Researcher: The target is a bacterial Cox17-like copper metallochaperone from Xanthomonadales.

Target sequence: MNVALLRGLAVALSLMAGTEVHAAGRLTVEDAWIRAAPPGAMMLAGYMVLGNAGDAPVVLAAADSDAFGEVSMHRTVEEHGVARMRPLERVSVAPGQRVVFAPGGMHLMLMQPKRALHAGDRVTIRLMQTDGAATPVEFAVR

Starting nanobody, numbered sequentially along the chain: QVQLQESGGGLVQAGGSLRLSCAASGNTRIIVVMGWYRQAPGKEREFVAAITDDGTTNYADSVKGRFTISRDNAKNTVYLQMNSLKPEDTAVYYCASNFGEYWGQGTQVTVSS

Computed backbone of the complex, before any changes:
Amino acid sequence: MNVALLRGLAVALSLMAGTEVHAAGRLTVEDAWIRAAPPGAMMLAGYMVLGNAGDAPVVLAAADSDAFGEVSMHRTVEEHGVARMRPLERVSVAPGQRVVFAPGGMHLMLMQPKRALHAGDRVTIRLMQTDGAATPVEFAVR
Amino acid sequence: QVQLQESGGGLVQAGGSLRLSCAASGNTRIIVVMGWYRQAPGKEREFVAAITDDGTTNYADSVKGRFTISRDNAKNTVYLQMNSLKPEDTAVYYCASNFGEYWGQGTQVTVSS
Repeated sequence: MNVALLRGLAVALSLMAGTEVHAAGRLTVEDAWIRAAPPGAMMLAGYMVLGNAGDAPVVLAAADSDAFGEVSMHRTVEEHGVARMRPLERVSVAPGQRVVFAPGGMHLMLMQPKRALHAGDRVTIRLMQTDGAATPVEFAVR
Repeated sequence: QVQLQESGGGLVQAGGSLRLSCAASGNTRIIVVMGWYRQAPGKEREFVAAITDDGTTNYADSVKGRFTISRDNAKNTVYLQMNSLKPEDTAVYYCASNFGEYWGQGTQVTVSS
């Protein structure tokens, strides 16, 4: 009785045509969090660990979020014995590299929050690459 | 490690002025933002004012035009000049640095009518 069911399954292996083998970056993000701040704070800080599971550099050029008026990347540097915040126009992540945003180093500056953010809240921030790719990332408020 | 110590709180009549100070000690070379927050009894702690390493200032709407934040880099000290004080300004005032990473223990400000 009826072996006709098995004939339809033999057609499943189509060539995945059109894939050029070329170097491509693949952004990964872990440990994404925002430091909670009291209501009315005009700027908050966000942190994360960036990685690249691909074969070519990933270059971040911007970030945004519906939860903030502006999101930018900064680093803390020491100049003449004094800490300064300097904007990061771009952040490059080489294949296999980890780039850490952490207190005292690099951070997302999160300006003009559109609502109060309390510990336990989740916020989506989009990380935008120079090639036009955008990666939505869930940040935990801590 | 950064330690923050507030001073200058007290009792003042409405319409009066106080100047709060926040002295930072320890690894002050990592401080890029200093700010003031306050907490009235039974309420959430709220933002008052902040000053960044480049001198840019921000204020809560409720204190704009009455309060002024400033810093003295040589002393690692931030000030909050509070003028035209109102009973609604009664709170414990906290100094904080670097987006809330470090906090002082607070100083009481009481404004009587």

Modeller: Nothing here is measured; all structures and effects on binding are a model's predictions.

Researcher: The first round makes two swaps in the binder, I31W+N98Q, in CDR1 and CDR3. What happens?

Modeller: The pair is predicted to impair binding. I31 only grazes the target's A83, and the larger tryptophan finds no lasting partner. Q98, like the asparagine it replaces, brushes the target's R35, adding only faint contact with T76 and G104. The binder's T28 and R29 gain hydrogen bonds to the target, so the contacts don't readily explain the loss. The starting design remains the template for further swaps.

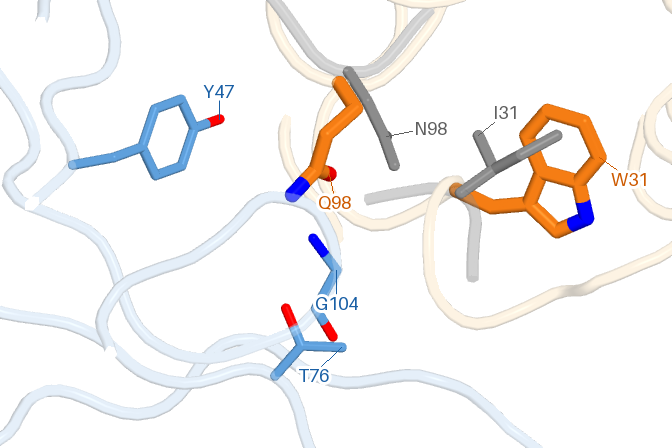
I31W+N98Q is shown with target Y47, T76 and G104, with old side chains gray, new ones orange and target residues blue. Each close-up shows one of several predicted models, with close polar atoms joined by dashes; the text counts only contacts that most of the models share.

Researcher: What about E101R, in CDR3?

Modeller: That is a large predicted loss. The glutamate lies against the target's R35, and with arginine in its place the model cannot position the binder reliably. Repulsion between two positive side chains is a plausible cause.

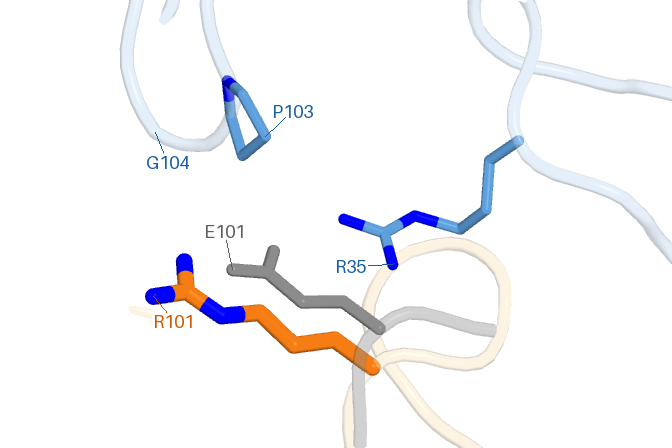
E101R is shown with target R35, P103 and G104.

Researcher: And its neighbor, G100L?

Modeller: It is predicted to improve binding. Glycine hardly reaches the target's R35, whereas leucine rests against A37. That nonpolar contact seems to outweigh the one lost between the binder's W103 and the target's P38. G100L joins the template.

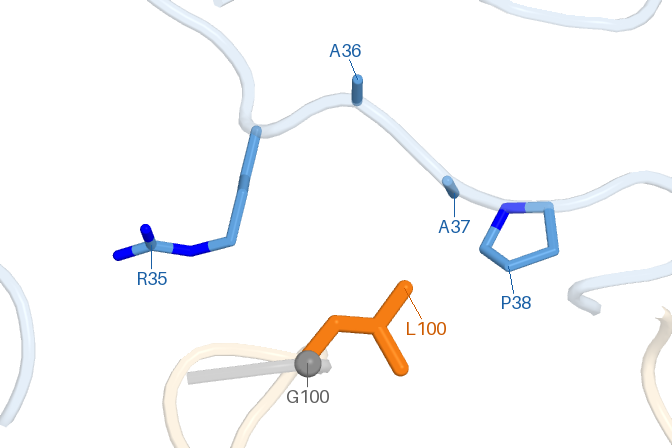
G100L is shown with target R35, A36, A37 and P38.

Researcher: With L100 in place, how does E101R fare?

Modeller: It is again strongly disfavored by the calculation. E101 contacts the target's R35 and P103, while the arginine stays against R35 and brings like charges close together, which supports the repulsion idea. Elsewhere, the binder's R29 leaves the target's E78 and makes a backbone hydrogen bond with A83.

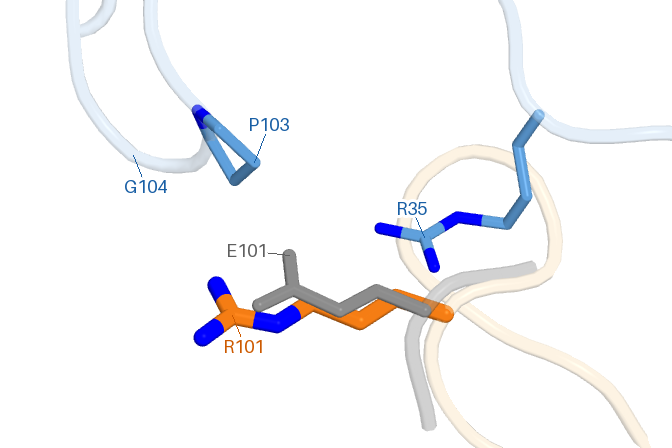
E101R, in the design carrying L100, is shown with target R35, P103 and G104.

Researcher: What does V32P+L100R do, across CDR1 and CDR3?

Modeller: That design is much less likely to bind, by the model. V32 sits against the target's A83, R84 and M85, and L100 against A37; after the swaps, no dependable arrangement emerges. Proline may distort CDR1, and arginine puts a charge at a nonpolar contact, but their effects can't be separated.

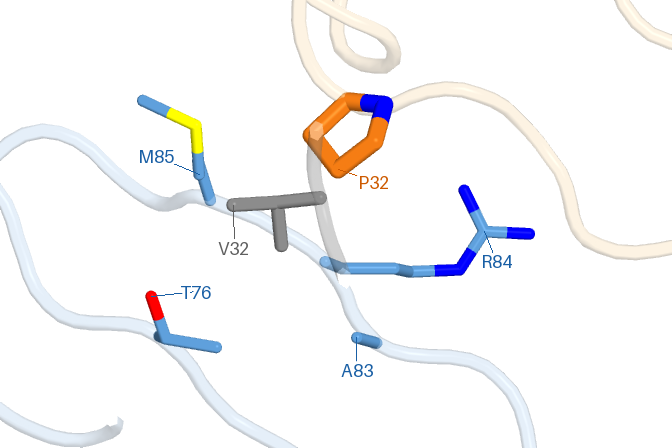
V32P is shown with target T76, A83, R84 and M85.

Researcher: How about F99K, in CDR3?

Modeller: It is predicted to be strongly deleterious. The phenylalanine nestles among the target's M43, L44, A45, M85 and H107, and with lysine the binder's placement becomes uncertain. This largely hydrophobic patch probably suits a broad ring far better than a flexible, charged chain.

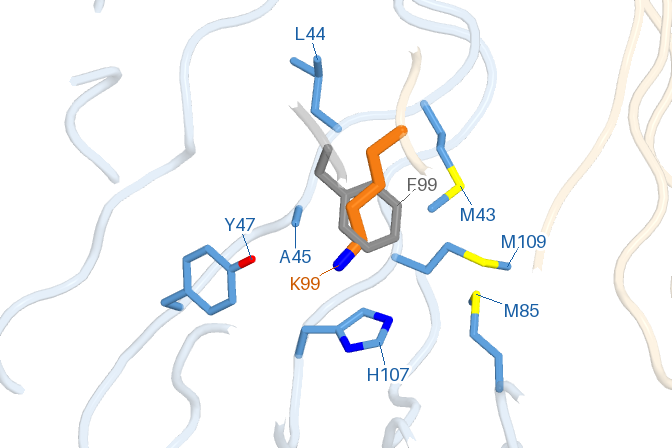
F99K is shown with target residues including M43, L44, A45, M85 and H107.

Researcher: In CDR2, what comes of N58F?

Modeller: A predicted gain. Asparagine touches only the target's M42, while phenylalanine spans M42, M43 and M111, and the binder's V33 now meets M43 too. Methionines are flexible and nonpolar and fit well around aromatic rings, which likely explains the benefit. The template now carries N58F+G100L.

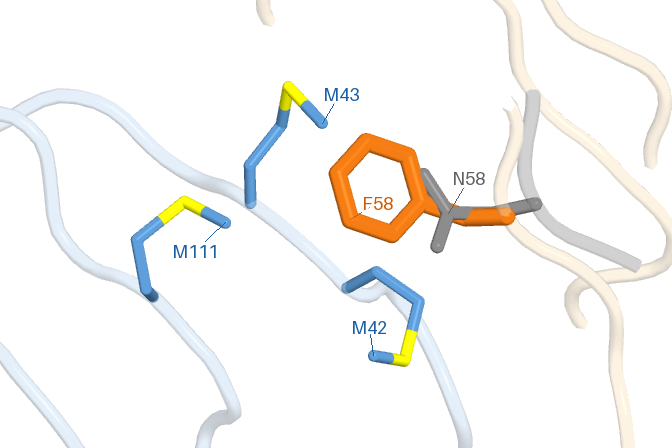
N58F is shown with target M42, M43 and M111.

Researcher: And T52I+E101L, in CDR2 and CDR3?

Modeller: Together they are predicted to impair binding. Isoleucine meets the same target residues as threonine, M43 and M85. Leucine stays against the target's R35 but lacks the glutamate's complementary charge and its hydrogen bond to Y47. The binder's R29 also moves from the target's E78 toward G81 and A83. Losing the polar interactions may matter, though neither swap can be blamed alone.

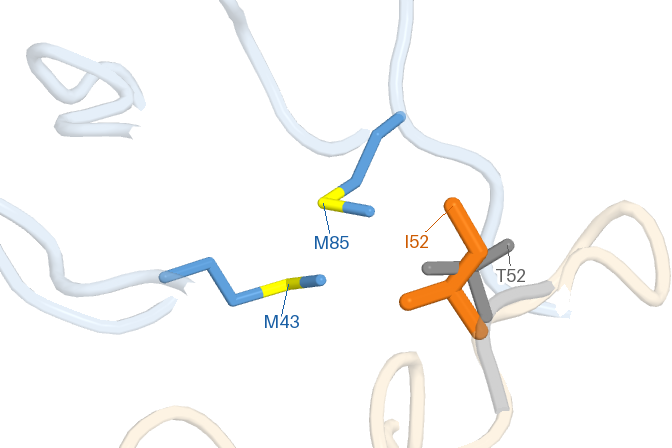
T52I is shown with target M43 and M85.

Researcher: What happens with R29L+I31G, both in CDR1?

Modeller: The pair is favored by the calculation. R29 contacts only the target's E78, whereas leucine lies along E78, G81, V82 and A83. Glycine gives up I31's marginal touch on A83, and the binder's W103 regains the target's P38. Leucine's broader fit may help, and glycine may let the loop adjust, but the credit belongs to the pair. Both enter the template.

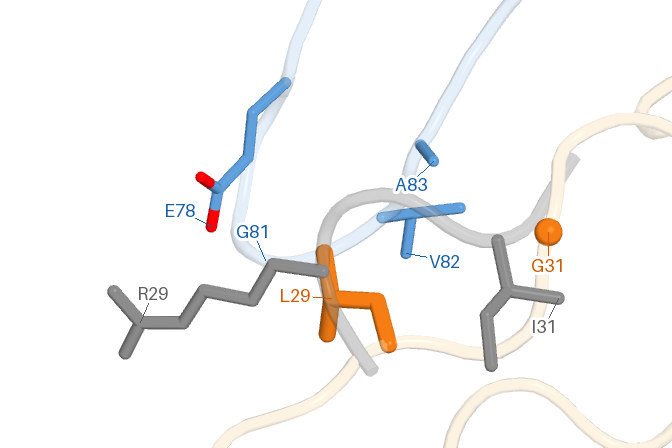
R29L+I31G is shown with target E78, G81, V82 and A83.

Researcher: Back in CDR3, how does E101G do?

Modeller: It is predicted to be neutral. In this template E101 forms a salt bridge with the target's R35, which glycine scarcely reaches. The binder's F99 backbone gains hydrogen bonds to the target's R35 and Y47, perhaps compensating. Meanwhile, binder L100 shifts from target A37 to P103, and binder V33 loses target M85. The salt bridge therefore looks dispensable, but with no gain the template keeps E101.

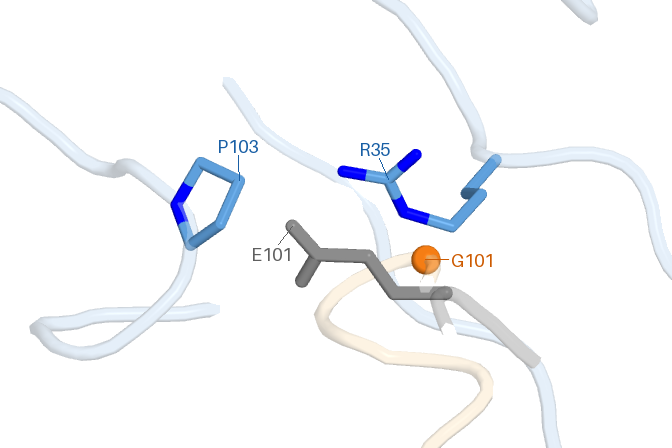
E101G is shown with target R35 and P103.

Researcher: What about V33P, in CDR1?

Modeller: That is a predicted loss. Proline keeps valine's contacts with the target's M43 and M85, but the loop's other contacts change. The binder's T28 and G31 gain backbone hydrogen bonds with the target's A83 and M85, while its L29 loses the target's E78, G81 and V82. Proline's constrained backbone may be drawing the leucine out of place.

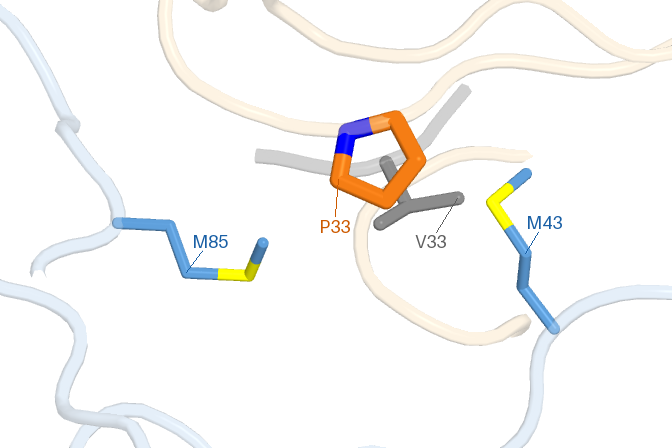
V33P is shown with target M43 and M85.

Researcher: And D53Q, in CDR2?

Modeller: The calculation disfavors it. D53 lies against the target's R84 and M85, hydrogen bonding to R84 through its own backbone and also to the backbone of M85. Glutamine touches V82 and R84 but makes neither bond, and the binder's L29 and V33 lose some contact too. Aspartate's short reach and negative charge probably fit better beside that arginine.

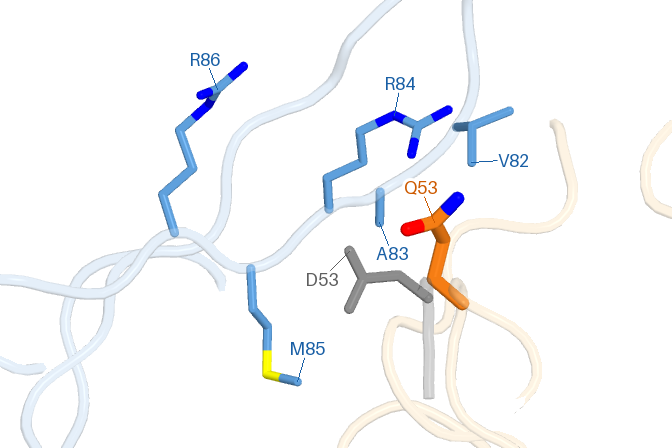
D53Q is shown with target V82, A83, R84, M85 and R86.

Researcher: How does the round with L29P+F99S, in CDR1 and CDR3, turn out?

Modeller: It is predicted to impair binding severely. The swaps remove the leucine lying along the target's E78 and G81 to A83, and the ring in the patch around M43 and M85. The model no longer settles on a trustworthy complex. Losing the ring could be enough, judging from F99K, but the proline may contribute.

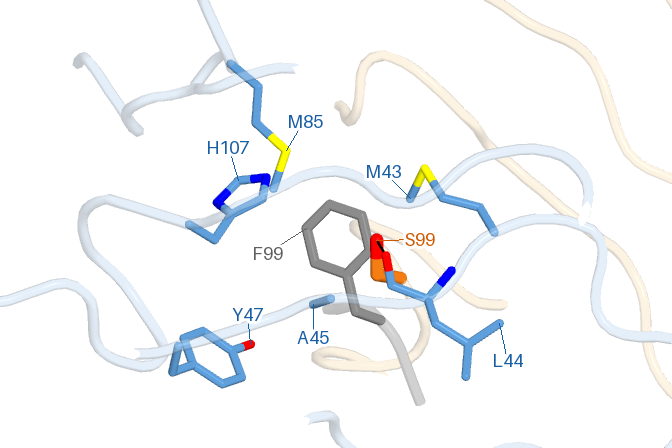
F99S is shown with target M43, L44, A45, Y47, M85 and H107.

Researcher: What does F99I do by itself?

Modeller: It leaves the design far less likely to bind, by the model. Isoleucine retains the target's A45, M85 and H107 and adds a backbone hydrogen bond to R35, but misses M43 and L44. The binder shifts, and its L29 loses the target's E78, G81 and V82. Being hydrophobic is apparently not enough here; the ring's size and shape seem to matter.

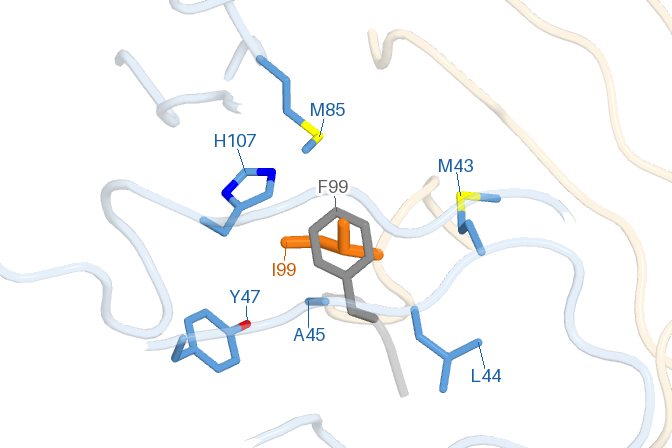
F99I is shown with target M43, L44, A45, Y47, M85 and H107.

Researcher: And the combination V33P+E101R?

Modeller: It is predicted to be deleterious. P33 still meets the target's M43 and M85, while R101 touches P103 and replaces the salt bridge to R35 with a close pairing of like charges. As with V33P alone, the binder's G31 gains backbone bonding and L29 loses most of its partners. The contacts don't make clear why the loss is smaller than for E101R alone on earlier templates.

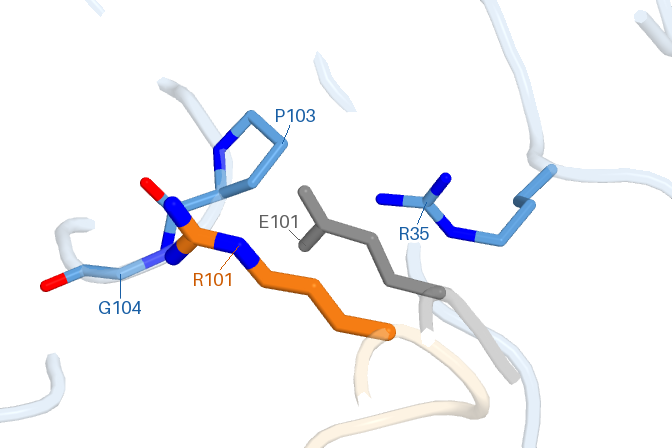
E101R, from V33P+E101R, is shown with target R35, P103 and G104.

Researcher: What about D53Y, in CDR2?

Modeller: A predicted loss. Tyrosine keeps contact with the target's R84 and M85, including a hydrogen bond to the M85 backbone, but the bond to R84 disappears. Binder L29 also loses target A83, and binder T52 loses target M85. Both replacements for D53 give up the negative charge and the R84 bond, suggesting that one or both matter.

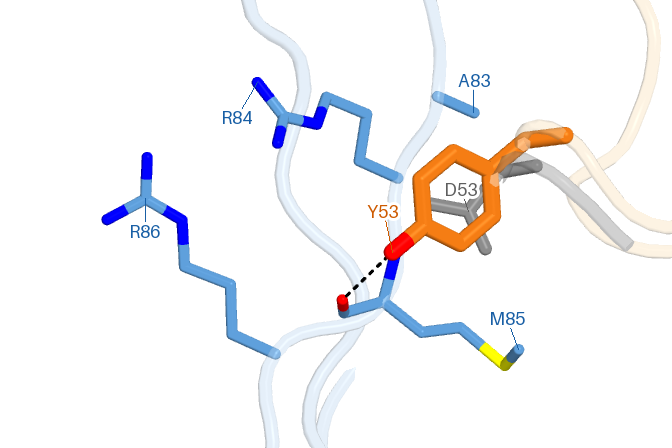
D53Y is shown with target A83, R84, M85 and R86.

Researcher: Which design comes out best overall?

Modeller: The one carrying R29L+I31G+N58F+G100L. It is a large predicted gain over the start, and its interface is modelled with confidence.

Final sequence: QVQLQESGGGLVQAGGSLRLSCAASGNTLIGVVMGWYRQAPGKEREFVAAITDDGTTFYADSVKGRFTISRDNAKNTVYLQMNSLKPEDTAVYYCASNFLEYWGQGTQVTVSS

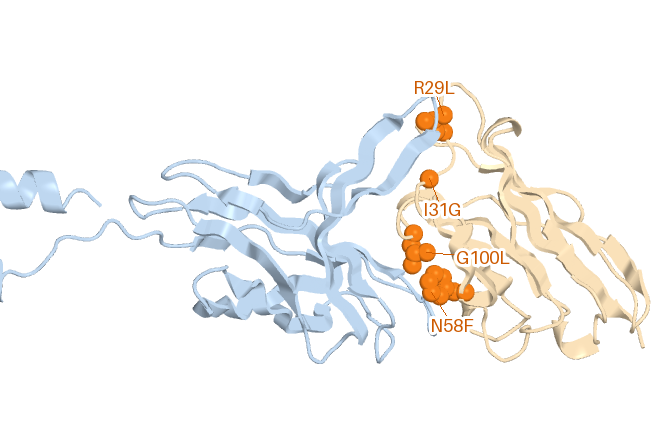
The whole final complex is shown with the target pale blue, the binder pale orange and side chains that differ from the start as orange spheres.

Researcher: So what does this target want from a binder?

Modeller: The predictions favor aromatic rings against its methionine-rich surface: the binder's F99 among target M43, L44, A45, M85 and H107, and its F58 against target M42, M43 and M111. They also favor leucine at binder position 100, beside target A37, and leucine at 29, paired with G31, along target E78 and G81 to A83. At binder position 53, aspartate is preferred beside target R84 and M85.

The binder's V32 and V33 add nonpolar contact around target M85. Its framework residues Y37, E44, R45, F47 and W103 cover the target's loop from P38 to M42, though no swap tests them.

The predictions argue against lysine or isoleucine at binder position 99, glutamine or tyrosine at 53, and proline in CDR1, where only V33P is tested alone. Position 101 tolerates glutamate or glycine, but arginine there, facing the target's R35, is disfavored in every design that carries it.